Our target was a cold shock domain-containing protein from a Chloroflexota bacterium, a member of a family known for binding single-stranded nucleic acids.

The target sequence: MAQGTISKLTDRGFGFIKQEDGTELFFHRSQVDGDAFDSLTQGQSVTYEKGMGQRSGKEEAQKVSPS

The site lay mostly on strands, which carried the aromatic Phe14, Phe16, Phe26 and His28 and the charged Lys8, Glu24, Lys58, Glu59 and Glu60. Loops added Arg12, Arg55 and Ser56.

We began with this 126-residue nanobody: QVQLQESGGGLVQAGGSLTLSCAVSGLTSYDNVIGWFRQAPGKEREFVAAINLNSGSTYYTDSVKGRFTISRDNAKNTVFLQMNSLKPEDTAVYYCAAMLGAEYGNPRSPSDYDYWGQGTQVTVSS

Predicted structure:
Amino acid sequence: MAQGTISKLTDRGFGFIKQEDGTELFFHRSQVDGDAFDSLTQGQSVTYEKGMGQRSGKEEAQKVSPS
Amino acid sequence: QVQLQESGGGLVQAGGSLTLSCAVSGLTSYDNVIGWFRQAPGKEREFVAAINLNSGSTYYTDSVKGRFTISRDNAKNTVFLQMNSLKPEDTAVYYCAAMLGAEYGNPRSPSDYDYWGQGTQVTVSS
């Protein structure tokens, strides 16, 4: 369980989290708990888990939730 | 926040040249694509050229190949579109746009671009 802040949100149903190390990590709206993607805002604190994205083959954020 | 600002548009005679600039800020650490699109009155926005800011890979629509060159500065803060051998058919409002994360979209598809500039008018007189 990691902590970060929402750095960017797109109208295509995904966003990016700024991690504690300063890098950004992609997340898809399907990974936001409770189907709550549309309630997220830039700068909001979140908790998340790192996992492998099936489509990208790259590390992505999963189980994204307001903290 | 991602911000894009076009400049360099204007009036030029057929056969002439213009350089458009797109100042970009707020991009992610992922590979990002900057694209140029154009829209003439009464027409849909069409793809012109794109560049992946990390790899340097470029994409062009067929009608501009050999005439237009897309490039970037070393800091990846500005993307340029060098337009040579301009034709009246190139007359349009030119938009730069940003796609966050190159692997999440098609550089040629306007619907995959997340942020758009205000546009700059290019007018090519015959």

Residues are numbered sequentially along each chain, without an antibody numbering scheme. All structures and effects here came from a structure prediction model, and real binding may differ. The starting nanobody, which the model could not place on the target with confidence, was our first running best.

## Design 1

With E103P/D114N, both in the binder's CDR3 loop, predicted affinity fell. The edits removed two negative charges, and proline also restricted the backbone. Neither version had a reliable pose, so contacts could not explain the drop.

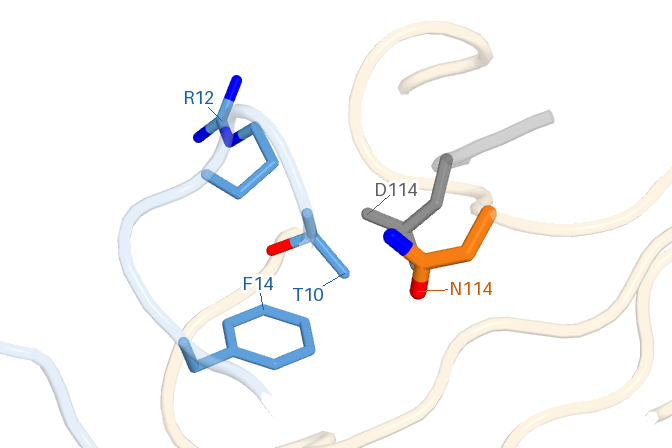
D114N near target Thr10, Arg12 and Phe14, with the old side chain gray, the new one orange and target residues blue, as in every close-up. These views use one predicted model apiece and draw its polar contacts as dashes; the text goes by what most predictions agree on, which may be fewer bonds.

## Design 2

Next came L100D/D112E in CDR3, and the modelled interface deteriorated. A hydrophobic leucine became an acid, and an existing acid grew by one carbon. The placement stayed uncertain, leaving no way to apportion the blame.

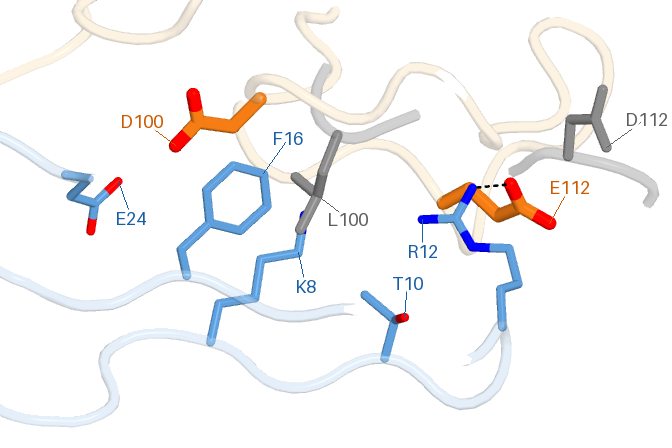
L100D/D112E, with target Lys8, Thr10, Arg12, Phe16 and Glu24.

## Design 3

D112E alone was predicted to be deleterious. Since the charge was unchanged, length or flexibility presumably mattered, though there was still no dependable pose to inspect.

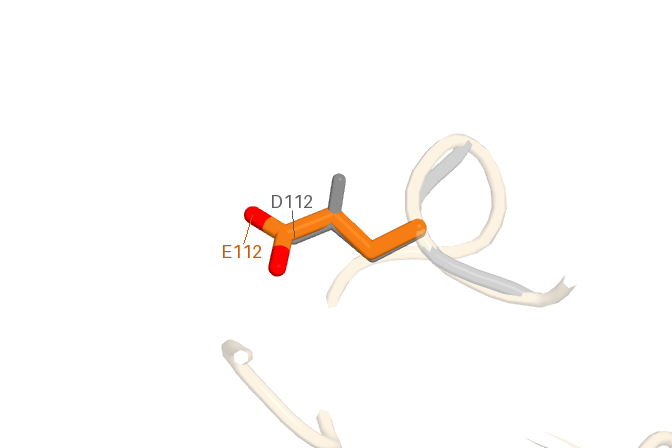
D112E with the binders superimposed and no target residue near enough to draw.

## Design 4

M99D/E103A, again in CDR3, made the nanobody more likely to bind, by the model, and became the running best. A confident pose now emerged. The binder's Asp99 formed a salt bridge with target Arg12, while Ala103 made a backbone hydrogen bond to target Arg55 and rested against Ser56.

In effect, a negative charge had moved along the loop. It plausibly helped by pairing with an arginine, while the small alanine let the backbone approach the target. Because the edits arrived together, neither could take sole credit.

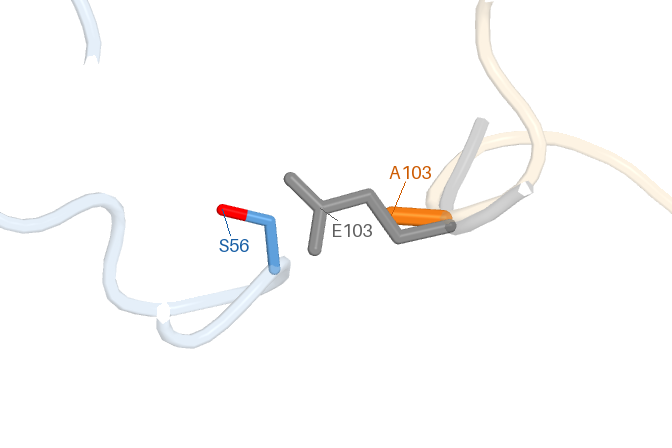
E103A beside target Ser56, with the binders superimposed.

## Design 5

D31P/Y104R, one edit in CDR1 and one in CDR3, sent predicted affinity sharply down. In the running best, Asp31 lay against target Lys58, and Tyr104 packed against target Phe26, His28 and Arg55. The variant could no longer be placed reliably. Arginine would bring a positive charge close to Arg55 where an aromatic ring had fitted, and proline might have distorted CDR1.

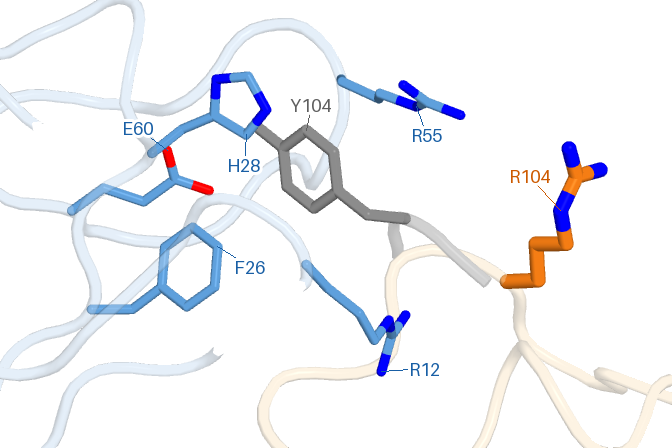
Y104R with the binders superimposed, showing target Arg12, Phe26, His28, Arg55 and Glu60.

## Design 6

The single CDR3 edit D112W left the nanobody less likely to bind, by the model. Asp112 had shared a backbone hydrogen bond with target Arg12, and with tryptophan the pose became uncertain. A backbone bond can survive a substitution in principle, so the added bulk or lost charge was the likelier problem.

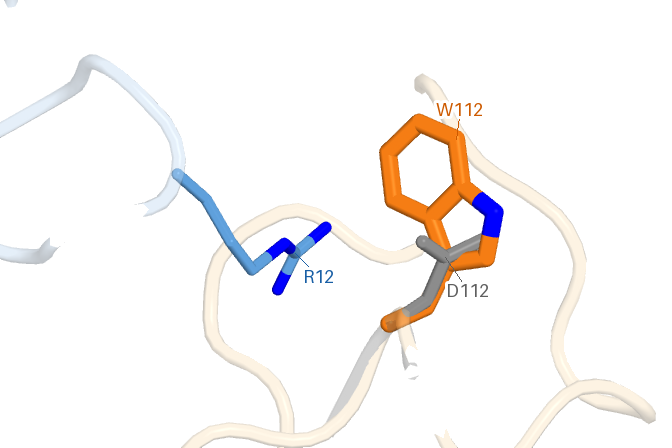
D112W near target Arg12, with the binders superimposed.

## Design 7

The modelled interface deteriorated with A103V/Y104D. These CDR3 neighbours had together engaged target Phe26, His28, Arg55 and Ser56, and the model now lost confidence in the placement. Aspartate might suit Arg55 in charge, but it could not supply tyrosine's broad ring. The branched valine may also have hindered the backbone's approach.

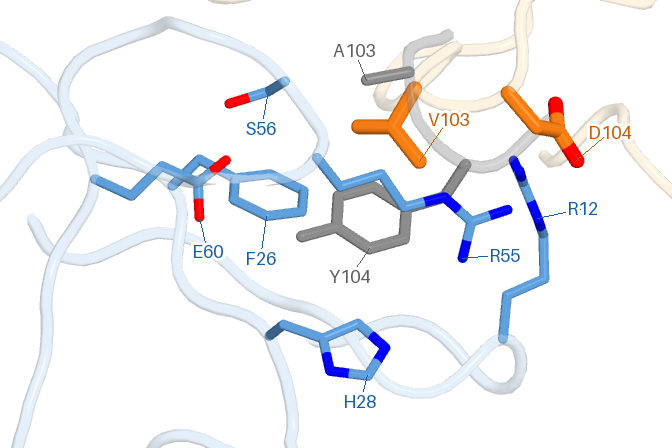
A103V/Y104D with the binders superimposed, showing target Arg12, Phe26, His28, Arg55, Ser56 and Glu60.

## Design 8

T28I/A103Y was predicted to be deleterious. Thr28, in CDR1, had touched target Lys8 and Phe16, and Ala103 had sat against Ser56, but the variant had no trustworthy pose. Position 103 may have had little room for a ring, although the loss of threonine's hydroxyl could also have mattered.

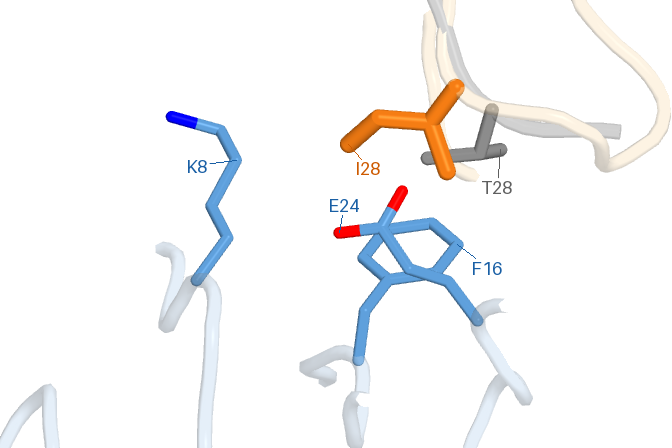
T28I, with target Lys8, Phe16 and Glu24.

## Design 9

With D99S/D112L in CDR3, predicted affinity fell steeply. Both aspartates had engaged target Arg12, one by a salt bridge and the other by a backbone hydrogen bond. Replacing them with neutral residues left the pose unresolved, consistent with this arginine needing acidic partners.

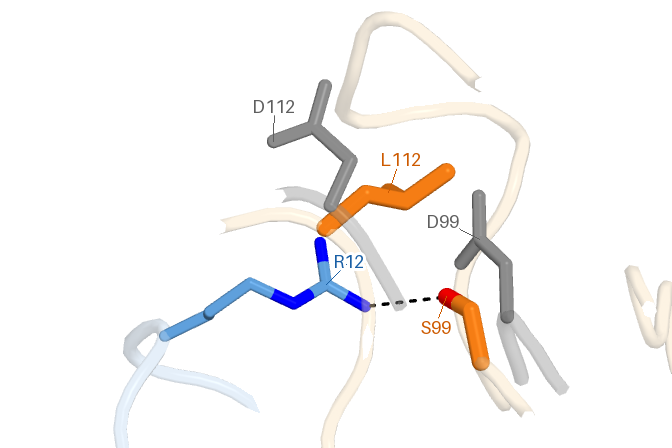
D99S/D112L, with target Arg12.

## Design 10

T28Y, alone in CDR1, greatly improved the modelled interface and was carried forward as the running best. Tyrosine kept threonine's contacts with target Lys8 and Phe16 and also reached Glu24. Its ring probably covered the phenylalanine and the lysine's hydrocarbon stem more fully, while its polar tip suited the charged surroundings.

CDR3 adjusted too. The binder's Leu100 left Lys8 and gained target Phe14, while Tyr115 packed against Lys8 and hydrogen-bonded to it. Some of the benefit may therefore have been indirect.

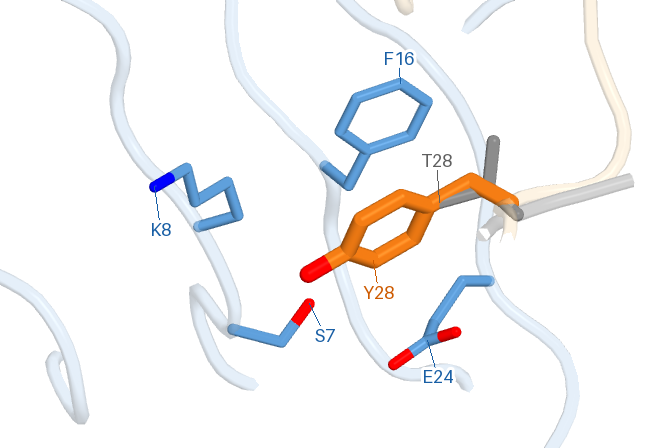
T28Y, with target Ser7, Lys8, Phe16 and Glu24.

## Design 11

Y28I/G101W made binding far less likely, by the model. Tyr28 had spanned target Lys8, Phe16 and Glu24, and Gly101, in CDR3, had made a backbone hydrogen bond to Arg12. No reliable placement remained. Removing the useful ring and putting the largest side chain where there had been none could each have contributed.

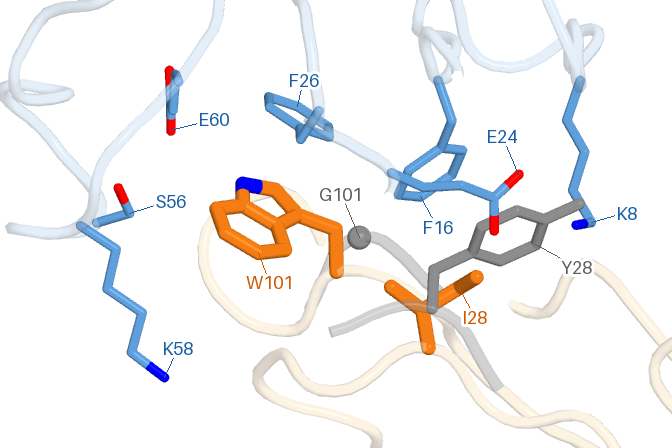
Y28I/G101W, with target Lys8, Phe16, Glu24, Phe26, Ser56, Lys58 and Glu60.

## Design 12

S29Y/L100F was predicted to be strongly deleterious. Ser29, in CDR1, had only grazed target Glu24, whereas Leu100 had packed against Phe14 and Phe16. Another ring among those phenylalanines might seem attractive, yet the pose became uncertain. Either enlarged side chain may have crowded the interface.

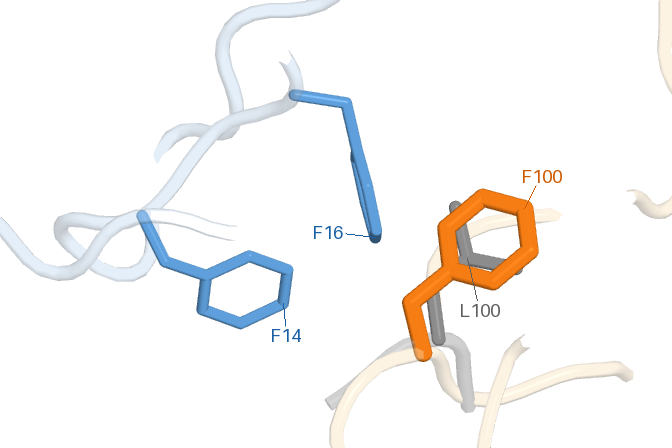
L100F near target Phe14 and Phe16, with the binders superimposed.

## Design 13

For S29A/D99E, predicted affinity dropped substantially. Ala29 brushed target Glu24 much as serine had, but Glu99 lost aspartate's salt bridge and scarcely reached Arg12. The binder's Tyr30 also lost target Ser56, and Asp114 stopped packing against Arg12.

New contacts, a backbone hydrogen bond from Leu100 to Arg12 and packing of Tyr104 against Phe14, did not compensate. The broken bridge suggested that the acid's length mattered at 99, though that edit was not tested alone.

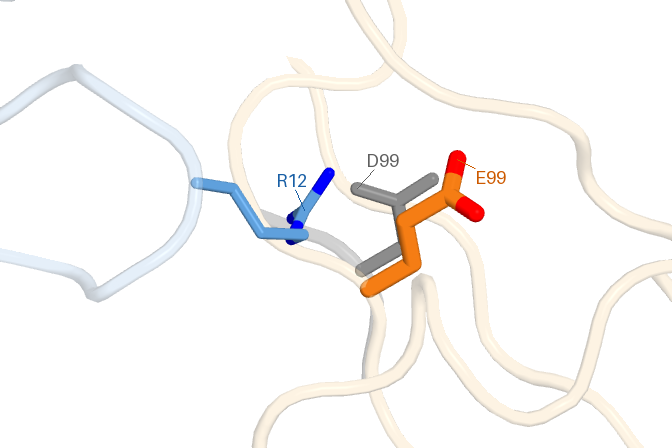
D99E, with target Arg12.

## Design 14

The modelled interface improved with L100V/G101A in CDR3, and this became the running best. The shorter Val100 kept leucine's contacts with target Phe14 and Phe16. Ala101 gave up glycine's backbone hydrogen bond to Arg12 and instead packed against Phe14 and Phe26, while the binder's Tyr115 lost its packing on Lys8 but kept the hydrogen bond.

Trimming one side chain and adding a methyl next door may have matched the aromatic surface more closely, but their separate shares were unknown.

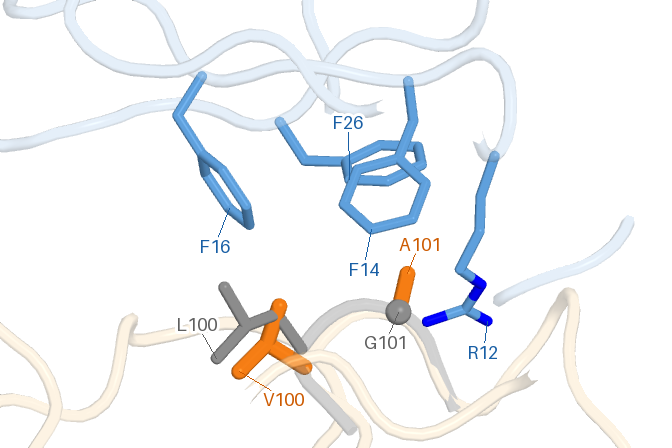
L100V/G101A, with target Arg12, Phe14, Phe16 and Phe26.

## Design 15

Y28T/V100L restored two starting residues, and predicted affinity fell a long way. Thr28 still touched target Lys8, Phe16 and Glu24, though with a much smaller side chain. Leu100 held Phe16 but traded Phe14 for Lys8. The binder's Tyr115 lost its hydrogen bond to Lys8, while Tyr104 gained a backbone hydrogen bond to Arg12. Touching the same residues, as position 28 did, evidently need not mean fitting them equally well.

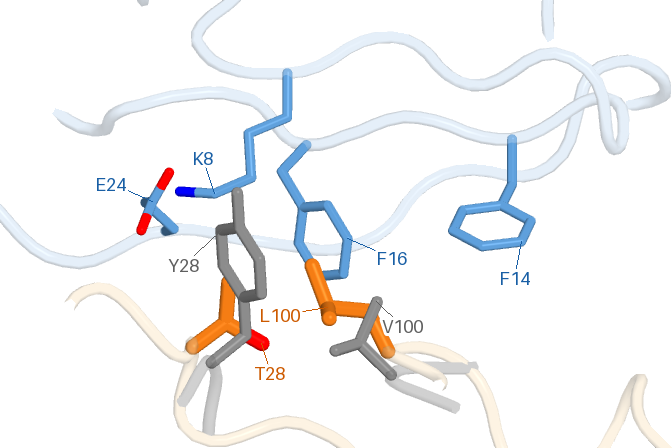
Y28T/V100L, with target Lys8, Phe14, Phe16 and Glu24.

## Design 16

D112Q/Y115E, both in CDR3, was predicted to be deleterious. In the running best, Asp112 made both a salt bridge and a backbone hydrogen bond with target Arg12, and the neutral glutamine kept only the latter. Glu115 replaced tyrosine's hydrogen bond to target Lys8 with a salt bridge, and Tyr104 gained a backbone hydrogen bond to Arg12. One reading was that a charge pair at Lys8 could not repay the loss of one at Arg12, though removing the tyrosine ring may also have been costly.

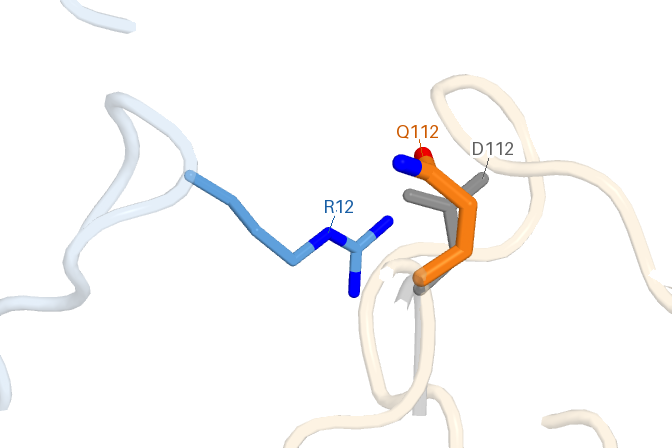
D112Q, with target Arg12.

## What the target wants

The best overall was design 14, carrying T28Y/M99D/L100V/G101A/E103A. It had a confident modelled interface and was predicted to be far more likely to bind than the start.

Its sequence: QVQLQESGGGLVQAGGSLTLSCAVSGLYSYDNVIGWFRQAPGKEREFVAAINLNSGSTYYTDSVKGRFTISRDNAKNTVFLQMNSLKPEDTAVYYCAADVAAAYGNPRSPSDYDYWGQGTQVTVSS

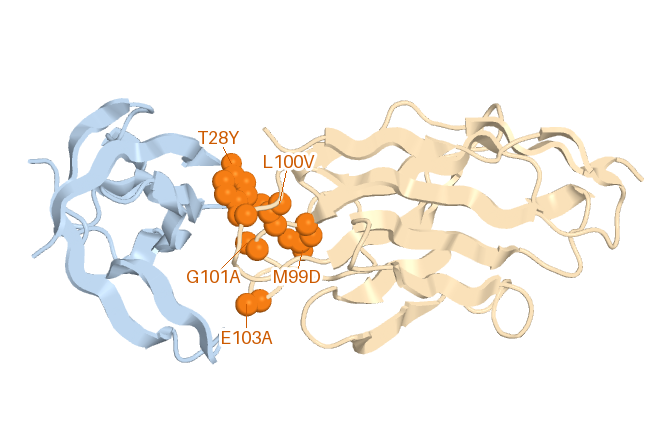
The final complex, with the target pale blue, the binder pale orange and side chains that differ from the start as orange spheres.

The predictions favored acids around target Arg12, where the binder's Asp99, Asp112 and Asp114 all formed salt bridges. Over target Phe14, Phe16 and Phe26, they favored the compact hydrophobic pair Val100 and Ala101, with another small residue, Ala103, against Arg55 and Ser56.

Tyrosines covered the places where target rings met charges. Tyr28, the only edit shown to help on its own, lay across Lys8, Phe16 and Glu24, and Tyr104 across Phe26, His28 and Arg55. Tyr30 packed against Phe26, Ser56, Lys58 and Glu60 and hydrogen-bonded to Glu60. The binder's Asp31 leaned on Lys58, and Tyr115 hydrogen-bonded to Lys8.

With the caution that most edits came in pairs, the predictions argued against large rings at binder positions 100, 101, 103 and 112, against giving up the tyrosines at 28 and 104, and against neutralizing or lengthening the aspartates at 99 and 112.